User: The target is a secretion system C-terminal sorting domain-containing protein from Haliscomenobacter, possibly just one domain: MELGEIYILTEERTAVLDVKSDKPQRVSLIVQDKLGTPCFEQQINLEKGSQTLQFPVEGLKPGSYFVWLHYGNLTKMVSFKVNTSKPLKPEPKKNFLLNVKFFSW

The starting design is an 88-residue minibinder: DVIYEDEEYGLGVTEYKLEGLRITFVFIFEGNTYRATVTLLEESEDDDDDDDLYSMELFSPNELTSRQLFQIMRALRRIYRKIRRENQ

Modelled complex:
Amino acid sequence: MELGEIYILTEERTAVLDVKSDKPQRVSLIVQDKLGTPCFEQQINLEKGSQTLQFPVEGLKPGSYFVWLHYGNLTKMVSFKVNTSKPLKPEPKKNFLLNVKFFSW
Amino acid sequence: DVIYEDEEYGLGVTEYKLEGLRITFVFIFEGNTYRATVTLLEESEDDDDDDDLYSMELFSPNELTSRQLFQIMRALRRIYRKIRRENQ
Repeated sequence: MELGEIYILTEERTAVLDVKSDKPQRVSLIVQDKLGTPCFEQQINLEKGSQTLQFPVEGLKPGSYFVWLHYGNLTKMVSFKVNTSKPLKPEPKKNFLLNVKFFSW
Repeated sequence: DVIYEDEEYGLGVTEYKLEGLRITFVFIFEGNTYRATVTLLEESEDDDDDDDLYSMELFSPNELTSRQLFQIMRALRRIYRKIRRENQ
């Protein structure tokens, strides 16, 4: 089993983790905060091939977290960040108002 | 022989191999020997290194609890950072 990247779908408040499995197998997924406190836990049956796992991050405080996958004699972990602020969007330049100045945000 | 030790969790590294951003450890924890690979994914720009992002692959012939996994991860991160600074 190989872990790929982890993405946060900001509007859906959902984390997406890419996995690739060479066989059907049962895995344990555990999410912990930076203090080791469990935030989410699930048993998952993986299929052979590439697939995505999703877990909720709604209600998690901004900060660093760990996702652990345990199967057989192997445990894999990837850390990730949860942010509440969105990046600055470039959309304001569609509304060019003569009275509006764009400053650094 | 133990060449790096985390006193808080009683973890002793006996061997390591540094390959770029990846360190493979052989270590003793609670009387057992383990092997793990820790890879730095993203460095924080803050003075506090607690925001650095890592991945880990841990080979464990026995089941470990969530507490044990957390302790191993935190001890190995501290040792990872020490090795990286000493090799710069």

Where do they meet?

Model: The binder's fifth strand pairs with the target strand from Thr75 to Ser79, while its first helix rests against target Phe66, Trp68 and the Lys34–Gly36 loop. All structures here, and all judgments of binding, are computed rather than measured.

User: What happens to affinity when L69S enters the binder?

Model: Predicted affinity rises, making this the current lead. Helix residue Leu69 touches target Trp68 and Thr75; serine keeps only Trp68. Binder Ser60 and Pro61 gain hydrogen bonds to target Asn73, so a smaller side chain may let their loop settle closer.

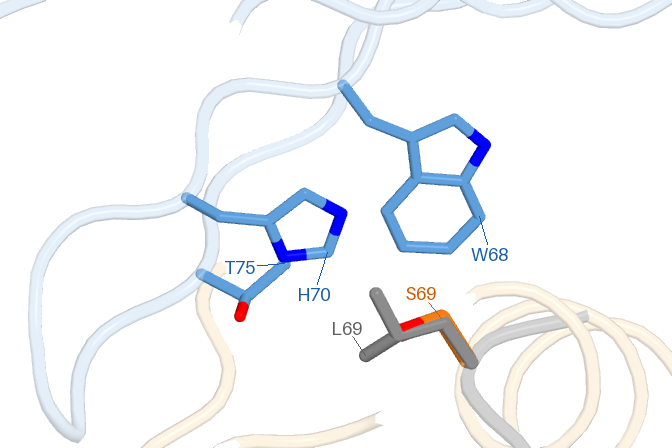
L69S near target Trp68, His70 and Thr75, with the old side chain gray, the new orange and target residues blue. Each close-up shows one of several predicted models, with close polar atoms joined by dashes; some don't hold up in repeat predictions, and the text doesn't count them.

User: Which way does affinity move with A36R and S69E?

Model: Sharply downward, as predicted, with no reliable docking. Binder Ala36, in the fourth strand, has no steady target contact. Glutamate beside target Trp68 could bury a charge, but either substitution may be responsible.

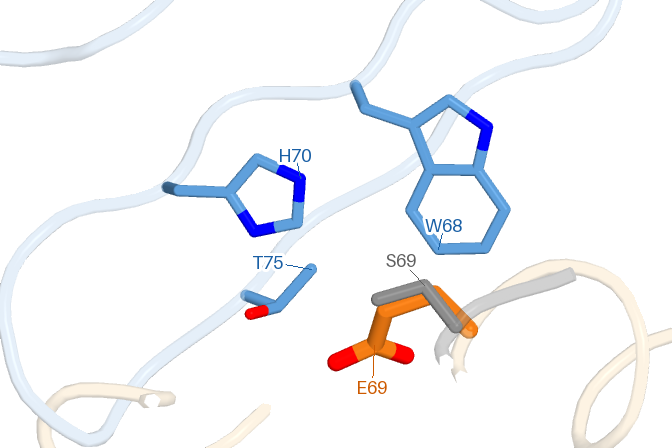
S69E overlaid on the earlier pose, near target Trp68, His70 and Thr75.

User: Is the variant with L53Y and M56F the better binder?

Model: No, it is predicted far worse. Leu53 lies against target Ser79, Phe80 and Lys81; tyrosine reaches only Lys81. Phe56 keeps methionine's contacts with target Trp68 and Met77, but the loop's added bonds vanish. The rings may fit this strand poorly.

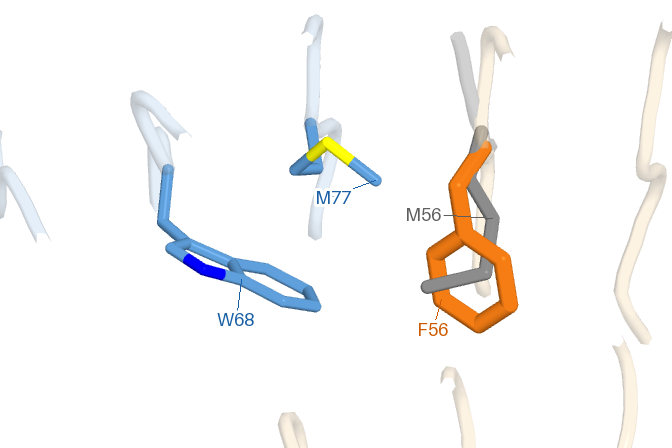
M56F beside target Trp68 and Met77.

User: My colleague thinks R22K with A36Y weakens binding. Is that true?

Model: Yes, predicted binding is much weaker, and the placement becomes uncertain. Neither original residue, in the third and fourth strands, steadily touches the target, so contacts don't explain it.

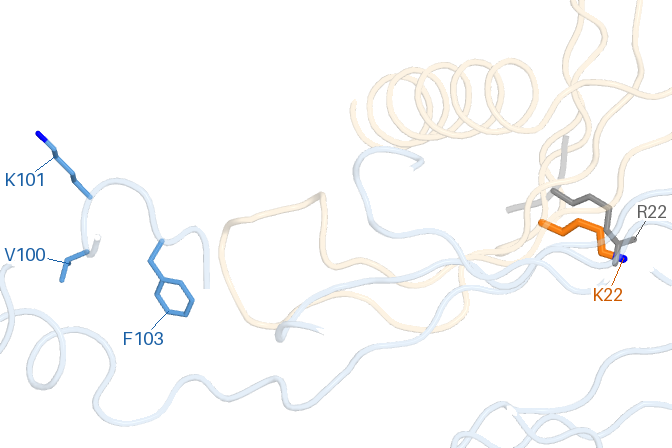
R22K with target Val100, Lys101 and Phe103.

User: What do M56L and F59A do to affinity?

Model: Predicted affinity rises, and both join the current lead. Leu56 gives up target Trp68 but keeps its packing and backbone bond with Met77. Ala59 only grazes target Asn73, where phenylalanine rested. Despite some lost loop contacts, the helix gains: binder Ser66 bonds to target Gln32, and binder Met73 reaches Met77. Neither substitution can take the credit alone.

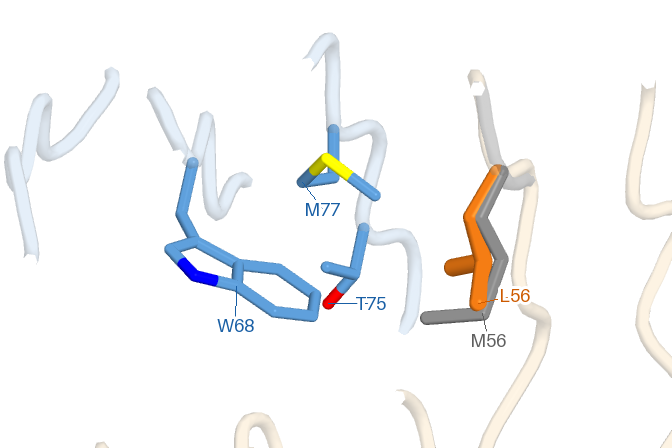
M56L among target Trp68, Thr75 and Met77.

User: Where do L58H and S66D take affinity?

Model: Far downward, by prediction. Strand residue His58 keeps leucine's packing and backbone bond with target Thr75, but Asp66 loses serine's bond to target Gln32. Binder Ser60 also drops a bond to target Asn73. Either added polarity or charge could be costly.

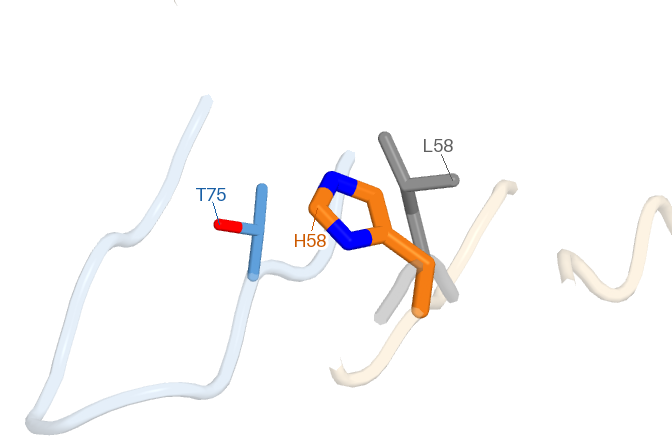
L58H beside target Thr75, with the old binder overlaid on the new pose.

User: Is S69L an improvement on the current lead?

Model: No, it is predicted worse. Leucine regains target Thr75 alongside Trp68, but binder Ser60 loses a bond to target Asn73, and binder Met73 leaves Met77. This reversal again suggests that bulk here disturbs neighboring contacts.

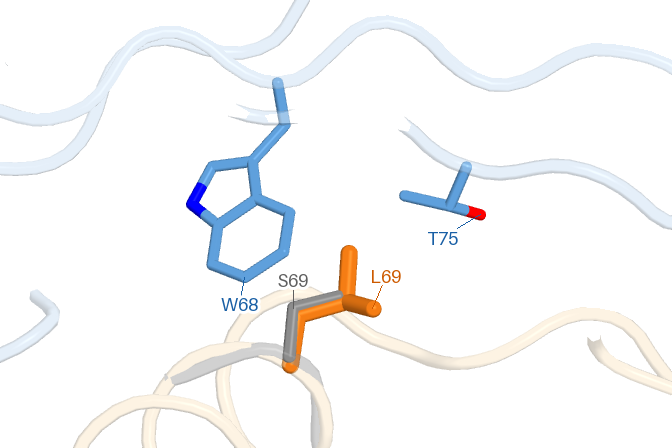
S69L near target Trp68 and Thr75, with the old binder overlaid on the new pose.

User: My colleague expects L64F to bind more poorly. Your opinion?

Model: The prediction agrees, by a wide margin. Loop residue Leu64 skims target His70 and Thr75; phenylalanine skims only His70. Binder Leu58 loses its Thr75 packing and Ser60 a bond to target Asn73, so the ring may displace its neighbors.

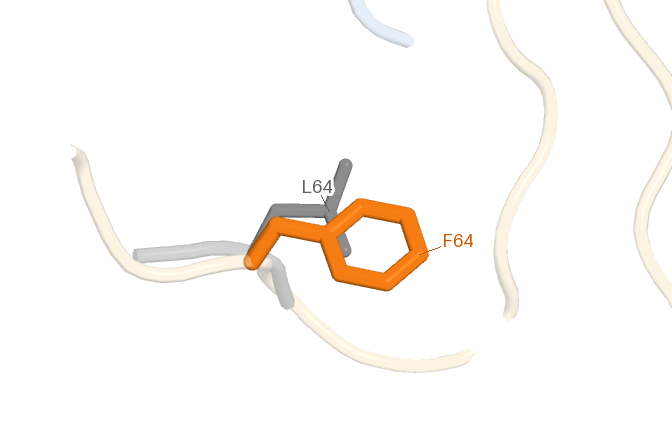
L64F, with the old binder overlaid on the new pose and no target residue close enough to draw.

User: What happens with Y54V?

Model: Predicted affinity falls. Valine preserves tyrosine's backbone bonds with target Ser79, so the contacts leave the drop unexplained.

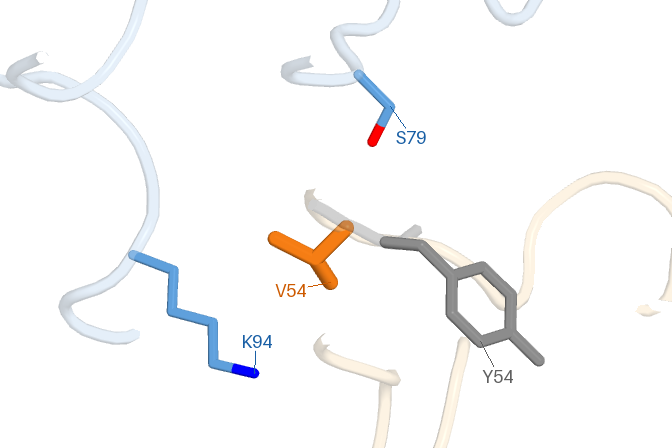
Y54V with target Ser79 and Lys94.

User: Which direction does affinity take with S55M and M73F?

Model: Upward, in the prediction, so both enter the current lead. Strand residue Ser55 hardly reaches target Val78, whereas methionine packs against it. In the helix, Phe73 adds target Phe66 to methionine's Trp68 and Met77. Binder Leu56 gains Trp68 and Glu63 bonds to target Asn73, though Ser66 releases Gln32. Fuller hydrophobic packing plausibly explains the pair's gain.

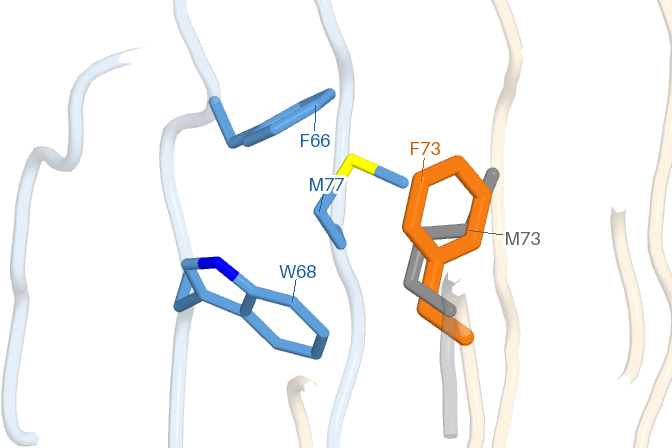
M73F among target Phe66, Trp68 and Met77.

User: Does L56K with S69A make a better binder?

Model: No, it is predicted far worse, with no dependable pose. Both original residues touch target Trp68. Lysine's charge in that hydrophobic patch is the likelier culprit, though this round cannot separate them.

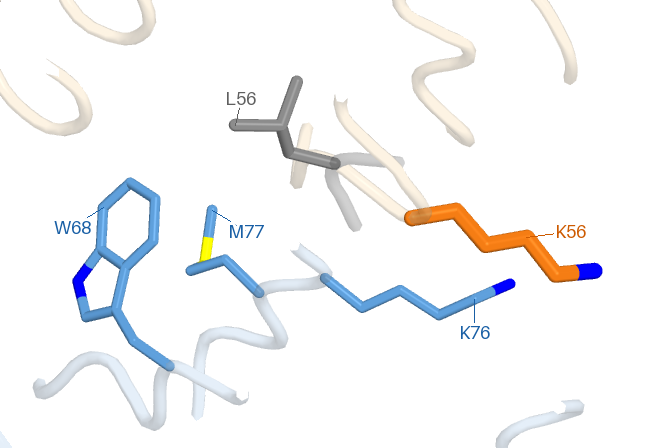
L56K overlaid on the earlier pose, near target Trp68, Lys76 and Met77.

User: Is my colleague right that L58K weakens binding?

Model: Yes, greatly, according to the prediction. Lysine retains the contacts with target Thr75, yet binder Leu56 loses Trp68, and Ser60 and Glu63 lose bonds to target Asn73. A long, charged side chain seems to unsettle the surrounding interface.

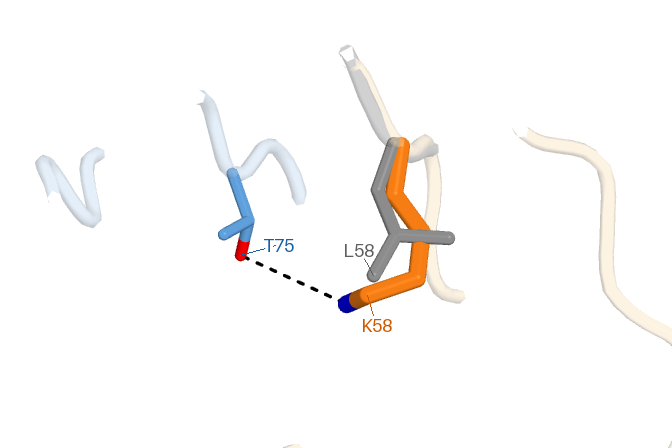
L58K beside target Thr75.

User: How does affinity respond to D51S and N62R?

Model: It is predicted to fall. These loop positions flank the pairing strand. Ser51 trades aspartate's bond to target Ser64 for a backbone bond to Lys81. Arg62 loses asparagine's faint touch on target Asn73, and two nearby bonds to that residue disappear. Either substitution could matter.

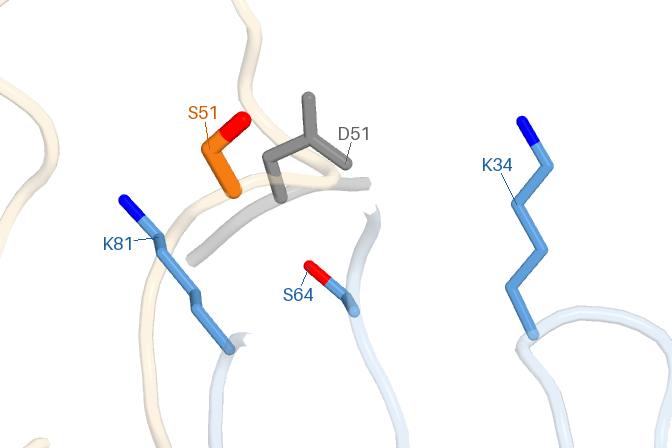
D51S near target Lys34, Ser64 and Lys81.

User: Which way does L56E move it?

Model: Steeply downward, as modelled. Glutamate abandons target Trp68 and Met77 for a backbone bond to Lys76. The pose shifts, with binder Met55 taking over leucine's contacts and Leu53 leaving target Ser79 and Phe80. The strand apparently slides to avoid burying a charge.

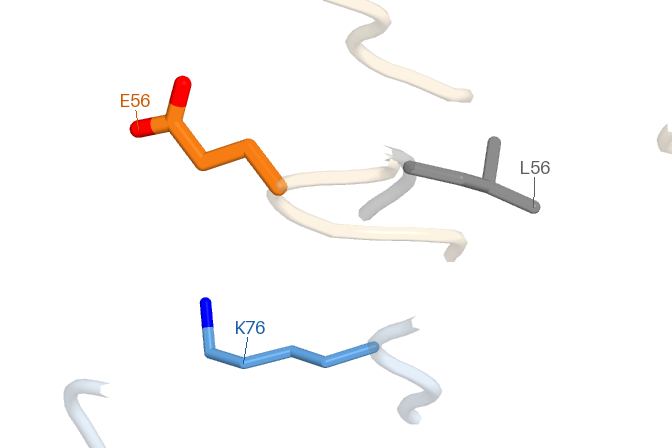
L56E beside target Lys76, with the old binder overlaid on the new pose.

User: Is the variant with E63P and F73W better?

Model: No, it is predicted comparable, and the current lead stays. Tryptophan covers target Phe66, Trp68 and Met77 as phenylalanine does. Proline loosens the loop's contact with target Gly72 and drops its bond to Asn73.

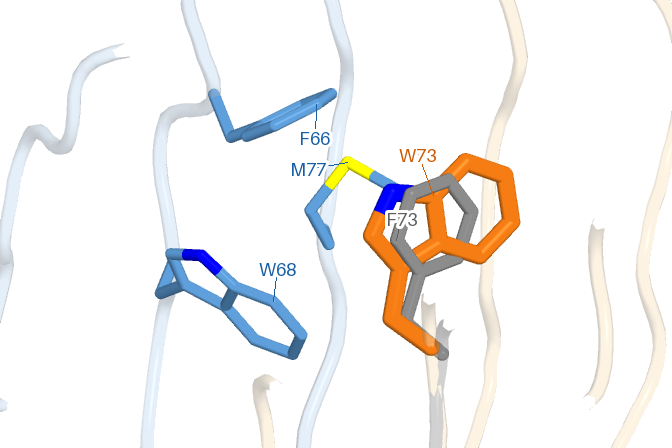
F73W among target Phe66, Trp68 and Met77.

User: My colleague suspects E63P alone binds more poorly. Does it?

Model: No, predicted binding is comparable, and the lead is unchanged. Proline again merely brushes target Gly72 and Asn73, so glutamate's contacts look dispensable. By comparison, the previous round's tryptophan appears roughly neutral too.

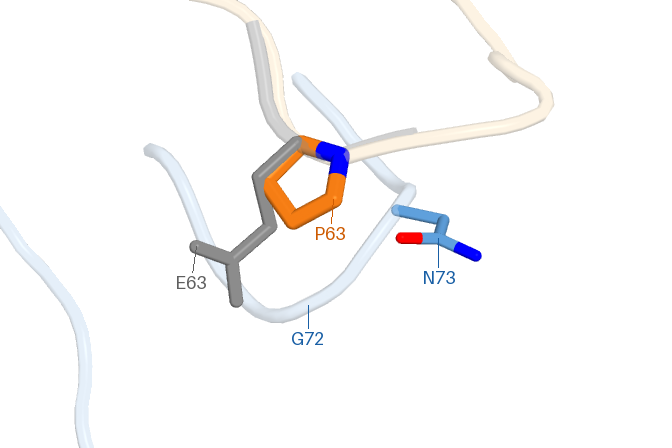
E63P beside target Gly72 and Asn73.

User: What happens when E57I and A59P are introduced?

Model: Predicted affinity falls. Isoleucine still touches target Lys76 but cannot form glutamate's salt bridge. Pro59 leans on target Leu74, which alanine only grazes, while two loop bonds to Asn73 go. Lost charge pairing or a stiffened strand end could each contribute.

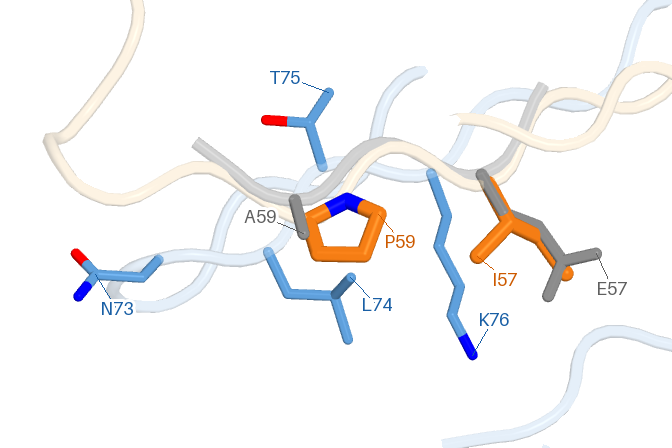
E57I and A59P along target Asn73, Leu74, Thr75 and Lys76.

User: Where does affinity go with L58Y and S69I?

Model: Far downward, in the model. Tyr58 keeps target Thr75 and Ile69 keeps Trp68, but binder Ser60 and Glu63 lose bonds to target Asn73. Both substitutions add bulk, perhaps crowding the loop.

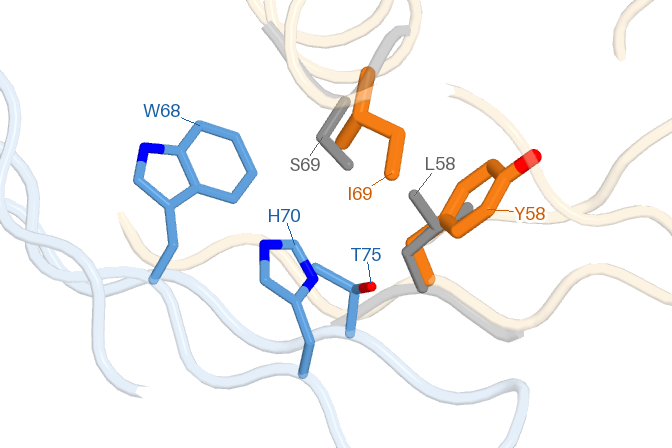
L58Y and S69I near target Trp68, His70 and Thr75.

User: Is L58V the better binder?

Model: No, it is predicted comparable and is not carried forward. Valine keeps the backbone bond to target Thr75 without leucine's packing, and binder Glu63 loses its Asn73 bond. A compact hydrophobic residue seems sufficient.

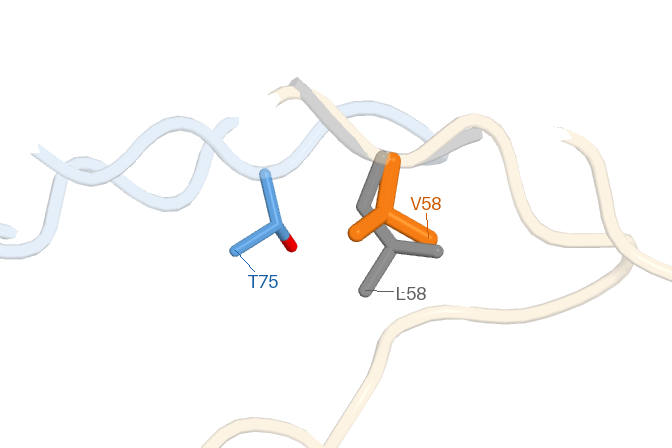
L58V beside target Thr75.

User: Which design is best overall?

Model: The one carrying S55M, M56L, F59A, L69S and M73F, predicted to bind far better than the start, with a confidently modelled interface: DVIYEDEEYGLGVTEYKLEGLRITFVFIFEGNTYRATVTLLEESEDDDDDDDLYMLELASPNELTSRQSFQIFRALRRIYRKIRRENQ

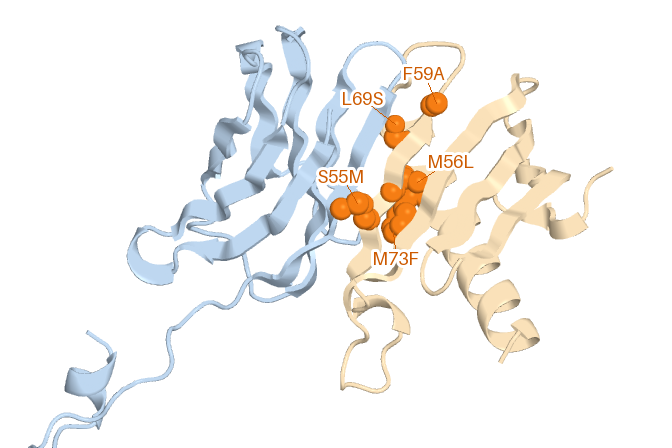
The final complex, target pale blue and binder pale orange, with side chains that differ from the start as orange spheres.

User: What does this target want from a binder?

Model: The predictions favor a strand whose backbone pairs at binder positions 54, 56 and 58 with target Ser79, Met77 and Thr75, followed by Ser60 bonding to target Asn73. Along that strand, they favor leucine at 53 and 56, tyrosine over valine at 54, methionine against target Val78 at 55, glutamate facing target Lys76 at 57, and leucine or valine at 58.

In the binder's helix, the favored arrangement is a small serine at 69, Phe70 against the target's Lys34–Gly36 loop, and an aromatic residue at 73 covering target Phe66, Trp68 and Met77. Binder position 63 tolerates proline.

The predictions disfavor charge at 56, lysine at 58, phenylalanine at 64 and leucine at 69. Rings at 58 and changes at 36 also fare badly, though these, like the preferences at 53, 55, 57 and 73, rest on paired substitutions and are less certain.